This site on a bacterial N-acetyltransferase posed a mixed chemical problem. Loops rich in glutamate, lysine and asparagine needed polar partners to replace the water a binder would displace, while neighboring helices offered leucine and tyrosine for hydrophobic packing.

Target: MLDIILLEGNEVKLEPIQKKHKEALIEVVQDGKLWELFVTLVPKVEDIDKFIDDAILAQQNGDGLTFVTINKNNNKIVGSTRFMKANLSYKKIEIGYTFIAKTYQKTKINTEAKLLMLTYAFEKLHLVRVELLTDFLNQNSQKAITRLGAKKEGILRNHMIMPNGRVRDSVIFSIIDNEWIGVKENLEYKLLEQKR

Starting antibody Fv: VH: QVQLVQSGAEVKKPGASVKVSCKVSGYTDTDREIHWVRQAPGKGLEWMGGFIAQYDKAIYAQKFQGRVTMTEDTSTDTAYMELSSLRSEDTAVYYCATRDNYISRGQYLYPWGRGTLVTVSS VL: QSALTQPPSASGSPGQSVTISCTGTSSDIGSLNRMSWYQQHPGKAPKLMIYENTKRPSGVPDRFSGSKSGNTASLTVSGLQAEDEADYYCSSLAFVLIEFVFGTGTKVTVL

A model of the two together, with the target as the first chain:
């Protein structure tokens, strides 16, 4: 079971989602109109209440932990990301349901947020496997996951049904514990040398 | 202005418990964190843990896990640190300090209470 | 629990400069961490002197300066005055979990 935890780095902090974050999350998804109709699960403005309620319920059940992503330079919520499908018996977890306001997408924010989550998963929870899944049709997400240092394992055909009824194939990626040190060093290097 | 007013000095026997209070006066905000730092005579500062009122959650330094409880009563704006199974090496001044979530990047503690001397002697 | 390493003492005459080092692991004092410095007079609570590696709170004289290079932070006190005789501690917030780390402390003596 995942405990409530706060994760904090130099530029980013990740705090558990609360109902009071509604207005900030509305602003986030509107910055760049982050939802794409057929390849993303980013909530629309009218779905933010359900998104928060579902996230809090999953946390209460021990099934996941949803964070708001906070930019420490201005103390603003700029995104959200999630631990999900925790299986502490098999020492594995999934990171997903990630979105960041367009204004902050080409900054160090997402890279540091992933570094925080992966460091917690491997070094504090001592997990052996972190999974990342995305839509087969979502090329941008696949590239971002590959840049984290994750390895593609395959395609889960007919993996889920999207809200609009489309049957989605998902690409499954993973990072495993004996790869973590190298992945960590690469992420830290990208944070120091990141120009974009 | 925020001020932290701590309870008075205490003398305890080994094996007992102590509960130190820290009342926040001035501006009060449940988004703040109250942290506890101790200092043994002639020694340096040692972080013990903190309490995040917004989430009703304590975070403890590993050294004190299992012996320390940190809480806050938001109706009185008073934080508490309770340390059990006291030993002579727990003799120290115990400070409370805040981390204000309104300050950008807030990677420091300010303000601090004046400290509470806890003496553990047989 | 880790600690940041500082020299146990430093000294200077009035008007001179003293520099205090602070070292540790990359998780405590690495390029992704921001450092603070505290001054503590005997019997008093610590006072924040430097935050975010180099910044001074209002009311702290500019003769106190901070810097950081690699896994080493430094506090320089220039133009030493008698009231600068105190203990000095570096500190950071650890990367990942909310955990503060303090240096071992340096006693500055004004000769």
């Amino acid at each position: 079971m995942l405990d409530i935890i706060l994760l904090e780095g130099n530029e980013v902090k990740l705090e558990p989602i609360q109902k009071k974050h509604k207005e900030a999350l509305i602003e986030v998804v509107q910055d760049g109109k982050l939802w794409e109709l057929f390849v993303t699960l980013v909530p629309k403005v009218e779905d933010i209440d359900k998104f928060i309620d579902d996230a809090i319920l999953a946390q209460q059940n021990g099934d996941g932990l949803t964070f708001v992503t906070i930019n420490k330079n201005n103390n603003k919520i700029v995104g959200s990301t999630r631990f999900m499908k925790a299986n502490l018996s098999y020492k594995k977890i999934e990171i997903g349901y990630t979105f960041i306001a367009k204004t902050y997408q080409k900054t160090k924010i997402n890279t540091e947020a992933k570094l925080l989550m992966l460091t917690y998963a491997f070094e504090k929870l001592h997990l052996v496997r972190v999974e990342l899944l995305t839509d087969f049709l979502n090329q941008n997400s696949q590239k971002a996951i590959t840049r984290l240092g994750a390895k593609k394992e395959g395609i889960l055909r007919n993996h889920m049904i999207m809200p609009n009824g489309r049957v989605r194939d998902s690409v499954i990626f993973s990072i495993i514990d004996n790869e973590w040190i190298g992945v960590k060093e690469n992420l830290e290097y990208k944070l120091l040398e990141q120009k974009r | 202005q925020v001020q932290l007013v701590q309870s008075g000095a205490e003398v305890k026997k080994p094996g007992a418990s102590v509960k130190v209070s820290c009342k926040v006066s001035g501006y009060t905000d449940t988004d703040r964190e109250i942290h506890w730092v101790r200092q043994a005579p002639g020694k340096g500062l040692e972080w013990m843990g903190g309490f995040i009122a917004q989430y009703d959650k304590a975070i403890y330094a590993q050294k004190f896990q299992g012996r320390v409880t940190m809480t806050e009563d938001t109706s009185t704006d008073t934080a508490y640190m309770e340390l059990s199974s006291l030993r002579s090496e727990d003799t120290a001044v115990y400070y409370c300090a805040t981390r204000d979530n309104y300050i950008s990047r807030g990677q420091y503690l300010y303000p601090w209470g004046r400290g509470t001397l806890v003496t553990v002697s047989s | 629990q880790s600690a940041l390493t500082q020299p146990p003492s430093a000294s200077g005459s009035p008007g001179q400069s003293v520099t205090i080092s602070c070292t540790g692991t990359s998780s405590d004092i690495g390029s992704l961490n921001r450092m603070s410095w505290y001054q503590q007079h005997p019997g008093k609570a610590p006072k924040l002197m430097i935050y975010e590696n180099t910044k001074r709170p209002s009311g702290v004289p500019d003769r106190f300066s901070g810097s950081k290079s690699g896994n080493t932070a430094s506090l320089t006190v220039s133009g030493l005055q008698a009231e600068d005789e105190a203990d000095y501690y570096c500190s950071s917030l650890a990367f990942v979990l909310i955990e503060f780390v303090f240096g071992t402390g340096t006693k500055v003596t004004v000769l």

Every structure and effect reported here came from a computational prediction, not a measurement. Binder residues are marked HC (heavy chain) or LC (light chain), unmarked residues are the target's, and numbering is sequential along each chain. Each step mutated the incumbent, the best design so far.

## Step 1: HC 52, 55; LC 93

Carrying HC I52V+Y55K and LC L93F, the binder was predicted to bind far worse than the starting design. HC I52 had rested on L6, and HC Y55 had covered L6, E15, P16 and Q18 while hydrogen bonding to the P16 backbone. LC L93 had only grazed E8. The variant could not be placed reliably, so blaming the lost ring is only an inference.

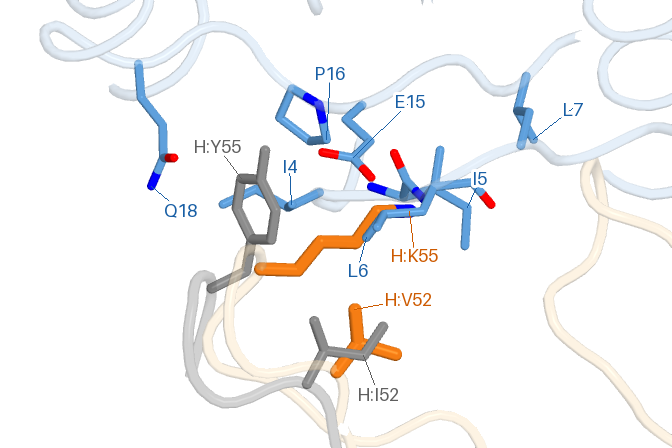
HC Y55K+I52V overlaid on the earlier pose near L6, E15 and P16, with old side chains gray, new ones orange and target residues blue. Throughout, dashed lines are the polar contacts of just the one model drawn; the text counts only contacts that most of the models share.

## Step 2: HC 57; LC 96, 97

Taking on HC K57L and LC V96L+L97G brought a predicted loss of binding. HC L57 dropped the lysine's hydrogen bond to the I4 backbone. LC L96 lost the main-chain bond to E8 and lay against I5, Y120 and K124, partly replacing LC L97, whose glycine successor bonded to the L6 backbone. The loop apparently settled into a poorer fit.

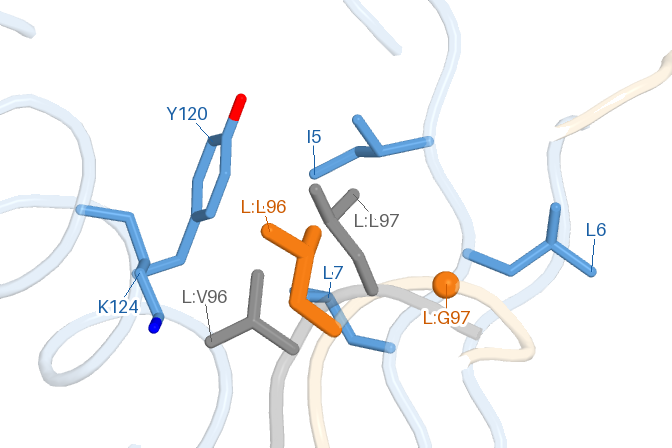
LC V96L+L97G near I5, Y120 and K124, with the old binder overlaid on the new pose.

## Step 3: LC 32, 96, 97

LC L32S+V96I+L97D weakened modelled binding. LC I96 kept the E8 backbone bond and added packing, but LC S32 left E188 and L191 for N10, and LC D97 exchanged packing against Y120 and K124 for a K124 salt bridge. That charge pair may not have repaid the lost hydrophobic contact.

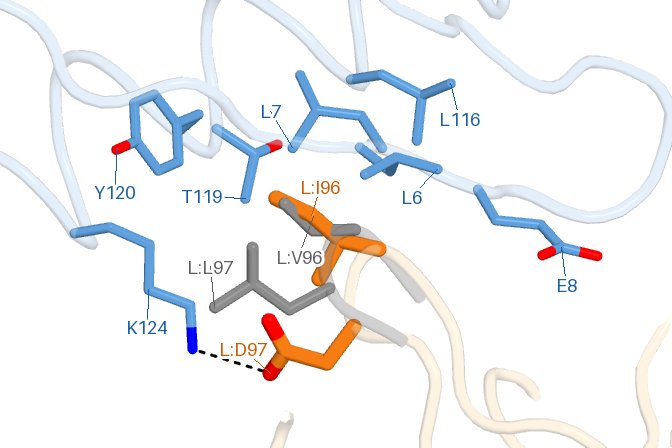
LC V96I+L97D beside E8, Y120 and K124.

## Step 4: HC 104; LC 97, 98

With HC S104A and LC L97E+I98V, predicted binding was impaired. HC A104 lacked the hydroxyl that had bonded to the K72 backbone. LC E97 kept Y120 but lost K124, and the shorter LC V98 no longer reached L6. Any of these losses could have contributed.

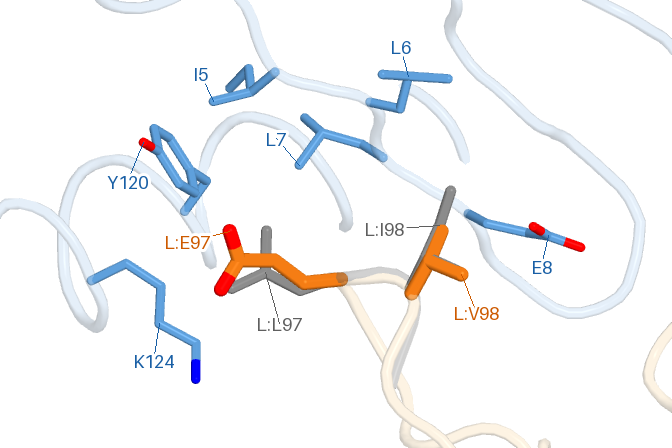
LC L97E+I98V near L6, Y120 and K124.

## Step 5: HC 54, 57

Adopting HC Q54A+K57L produced a predicted improvement and a new incumbent. HC A54 gave up contact with K20 but still hydrogen bonded to Q18, now through its backbone. HC L57 lost the I4 bond and merely brushed I4 and L6. These contacts did not explain the gain.

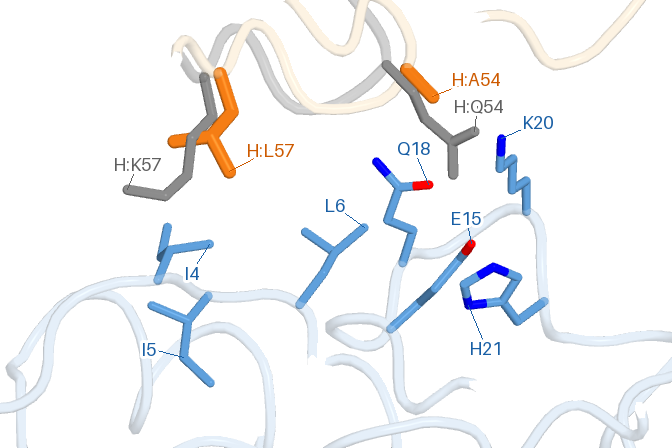
HC Q54A+K57L near I4, Q18 and K20.

## Step 6: HC 105; LC 34

HC R105H with LC R34S weakened computed binding. Both arginines had formed salt bridges with E11, and neither replacement did. HC H105 kept a hydrogen bond to N73 but released K72, while LC S34 scarcely reached N10. The shorter side chains probably spanned these two loops less well.

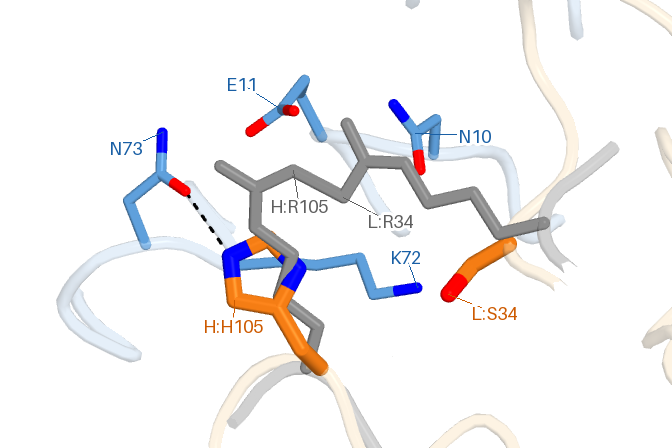
HC R105H and LC R34S facing N10, E11, K72 and N73.

## Step 7: HC 55; LC 97

Carrying HC Y55I and LC L97P, the binder fell far below the incumbent in predicted binding. HC I55 packed against E15 alone, losing the tyrosine's hydrogen bonds to E15 and P16 and its cover of L6 and Q18. LC P97 retained Y120 and K124, making the missing tyrosine the likelier cause.

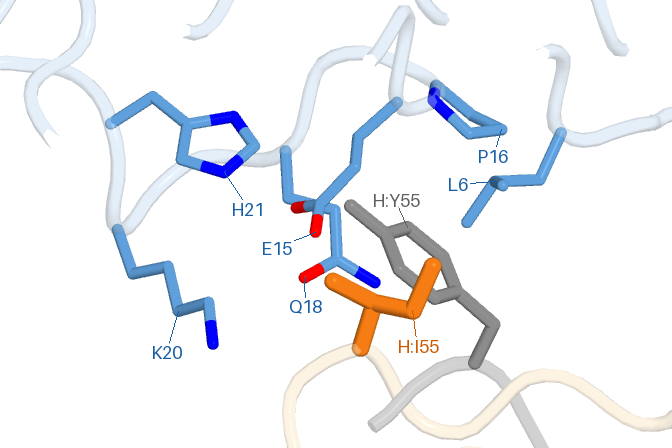
HC Y55I against L6, E15, P16 and Q18.

## Step 8: HC 99; LC 95

Introducing HC R99A and LC F95V resulted in a large predicted loss of binding. HC R99 had paired with the charge of E8, and LC F95 had nestled among G9, E112, L115 and L116. No dependable complex emerged for the variant, and the two truncations could not be judged separately.

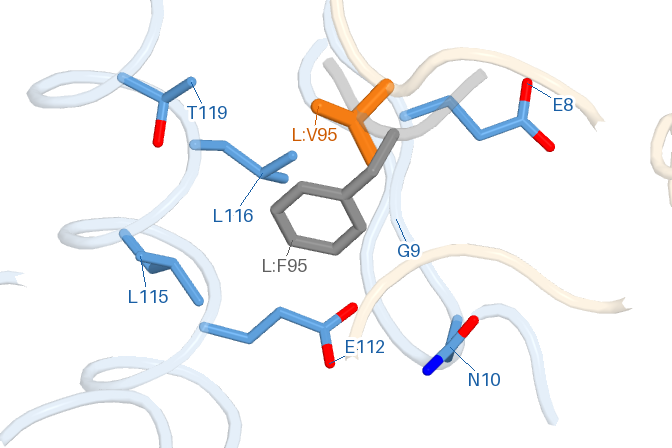
LC F95V near G9, E112, L115 and L116.

## Step 9: HC 101; LC 32, 35

HC N101T with LC L32R+M35I left predicted binding about as it was, and the incumbent stayed. LC R32 kept E188 and traded packing against L191 for N10. HC 101 remained marginal and LC 35 stayed off the target, consistent with little effect.

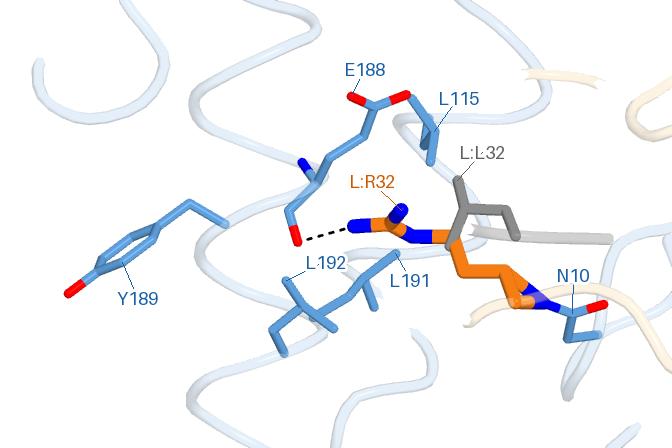
LC L32R near N10, E188 and L191.

## Step 10: HC 55, 105; LC 31

Bearing HC Y55N+R105E and LC S31G, the binder was impaired in modelled binding. HC N55 retained only L6, and LC G31 lost L192. HC E105 let go of E11, K72 and N73, plausibly because an acid suited E11 poorly and lacked arginine's reach.

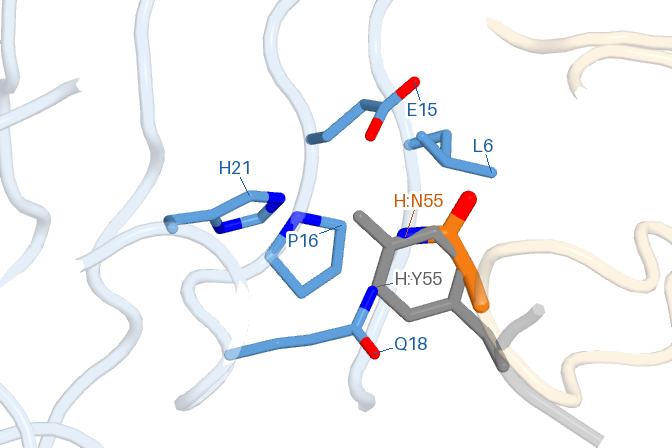
HC Y55N beside L6, E15 and P16.

## Step 11: HC 107; LC 93

Taking on HC Q107N and LC L93H led to a computed loss of binding. One methylene shorter, HC N107 missed the hydrogen bond to N10, and LC H93 lost the leucine's contact with E8. Bonds from HC A54 to Q18 and HC Y55 to P16 also disappeared, suggesting a wider disturbance.

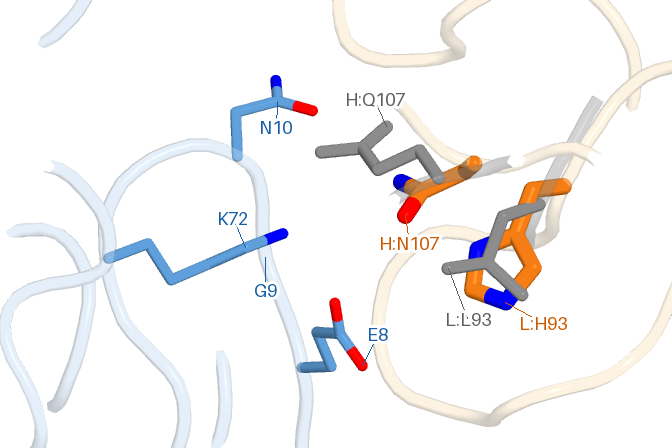
HC Q107N and LC L93H around E8, N10 and K72.

## Step 12: HC 52; LC 34, 95

HC I52V with LC R34L+F95Y left modelled binding essentially unchanged and was not kept. LC Y95 preserved the ring's packing and added a hydrogen bond to E112. That may have offset the E11 salt bridge lost at LC 34 and the looser contact of HC V52 with L6.

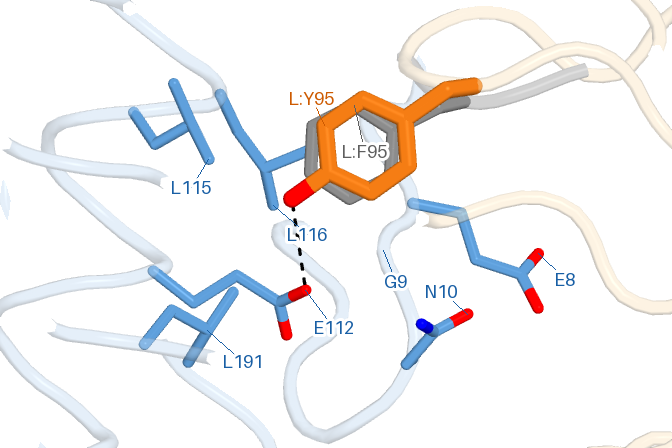
LC F95Y among G9, E112, L115 and L116.

## Step 13: HC 105; LC 94, 96

With HC R105Q and LC A94M+V96W, predicted binding was severely impaired. HC Q105 held none of the arginine's contacts, while LC 94 still only skimmed E8. LC W96 reached E123 and K124 but lost the E8 backbone bond, and LC L97 came off Y120 and K124, perhaps crowded out by the indole.

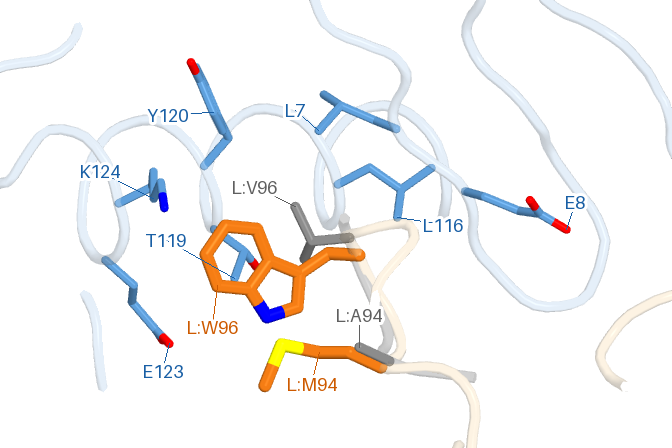
LC V96W+A94M near E8, Y120, E123 and K124.

## Step 14: LC 30, 96

Introducing LC G30R+V96G gave a predicted improvement, and this variant became the incumbent. LC R30 reached L192, where glycine had made no lasting contact. LC G96 surrendered packing against T119 and Y120 but kept the E8 backbone bond, suggesting that the main chain mattered most there. The gain came despite HC R105 losing its E11 salt bridge, and neither mutation was tested alone.

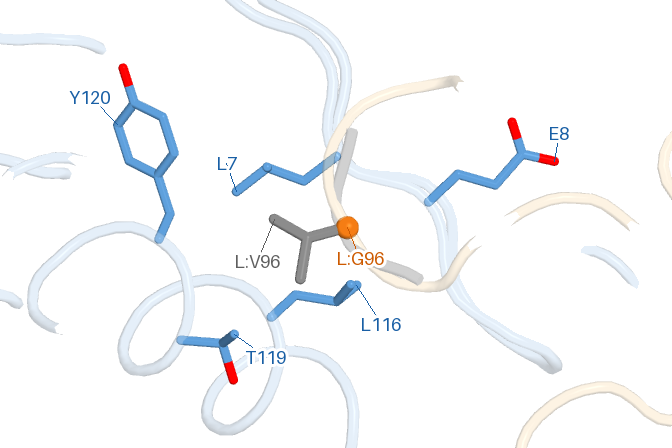
LC V96G beside E8, T119 and Y120.

## Step 15: HC 108; LC 34

HC Y108G with LC R34Q left computed binding about level, so the incumbent stood. HC 108 had no stable contact in either form. LC Q34 rested against N10, giving up hydrogen bonds to N10 and N73 but removing a positive charge near K72. These effects may have cancelled.

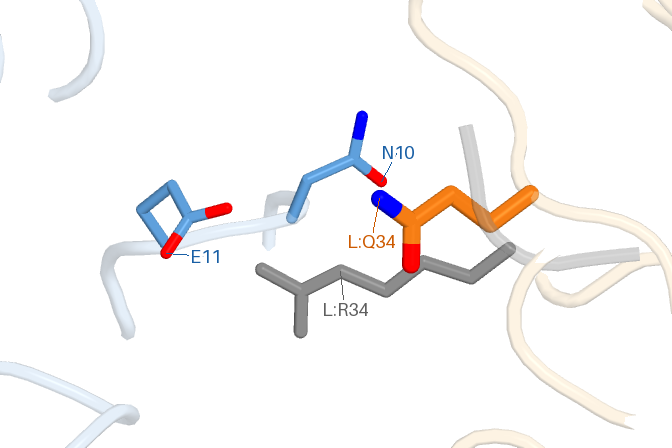
LC R34Q near N10 and E11, with the old binder overlaid on the new pose.

## Step 16: HC 101, 104

Carrying HC N101E+S104P, the binder roughly matched the incumbent in predicted binding and did not replace it. HC P104 packed against N73 in place of serine's bonds to the K72 and N75 backbones, apparently an even trade. HC E101 came just within reach of K13 and N75.

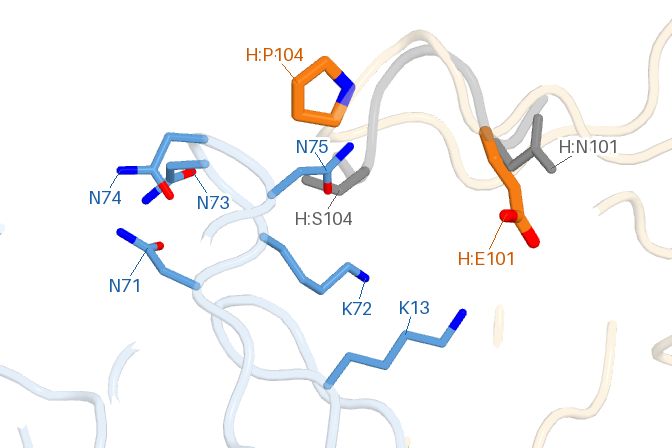
HC S104P+N101E near K13, N73 and N75.

## Step 17: HC 102, 104; LC 94

Adopting HC Y102R+S104P and LC A94Q yielded an improvement in modelled binding, and all three were kept. HC R102 bonded through its backbone to N75, which the tyrosine had not engaged, and HC N101 did likewise. HC P104 replaced serine's bonds with packing against N74, while LC 94 remained peripheral. A better-seated loop was a plausible cause, though no mutation was isolated.

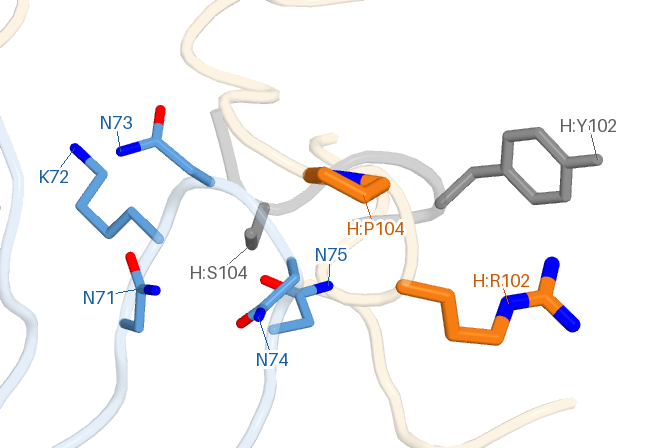
HC S104P+Y102R alongside K72, N73, N74 and N75.

## What the predictions favored

The best design carried HC Q54A+K57L+Y102R+S104P and LC G30R+A94Q+V96G. It was predicted to bind far better than the start, with a confidently modelled interface.

Final sequence: VH: QVQLVQSGAEVKKPGASVKVSCKVSGYTDTDREIHWVRQAPGKGLEWMGGFIAAYDLAIYAQKFQGRVTMTEDTSTDTAYMELSSLRSEDTAVYYCATRDNRIPRGQYLYPWGRGTLVTVSS VL: QSALTQPPSASGSPGQSVTISCTGTSSDIRSLNRMSWYQQHPGKAPKLMIYENTKRPSGVPDRFSGSKSGNTASLTVSGLQAEDEADYYCSSLQFGLIEFVFGTGTKVTVL

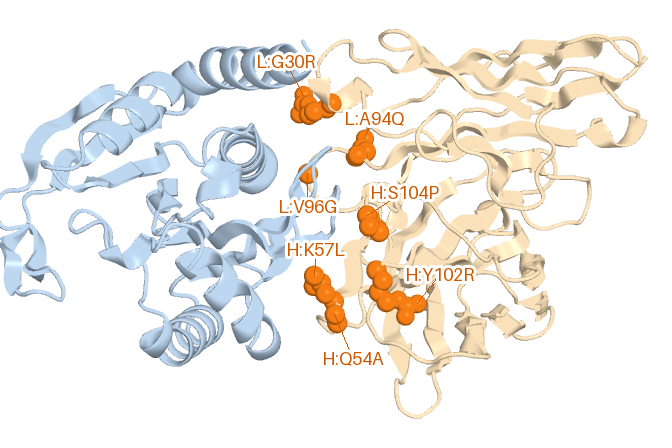
The final complex, with the target pale blue, the binder pale orange and side chains changed from the start as orange spheres.

Since mutations came in groups, the preferences at single positions are inferred. The predictions favored two aromatic anchors: tyrosine at HC 55 across L6, E15, P16 and Q18, and phenylalanine or tyrosine at LC 95 against G9, E112, L115 and L116. Aliphatic residues supported them, with LC L97 on Y120 and K124, and HC I52 and LC I98 on L6.

Among the polar contacts, the favored designs held E8 with HC R99 and the backbone of LC 96, where glycine sufficed. HC R105, HC Q107 and the backbone of HC 101 and 102 engaged the loop from K72 to N75, and LC R30 ended in a salt bridge with E188. LC 34 was more forgiving.

The predictions argued against removing either ring, replacing HC R99 or HC R105, enlarging LC 96, or putting an acid, glycine or proline at LC 97.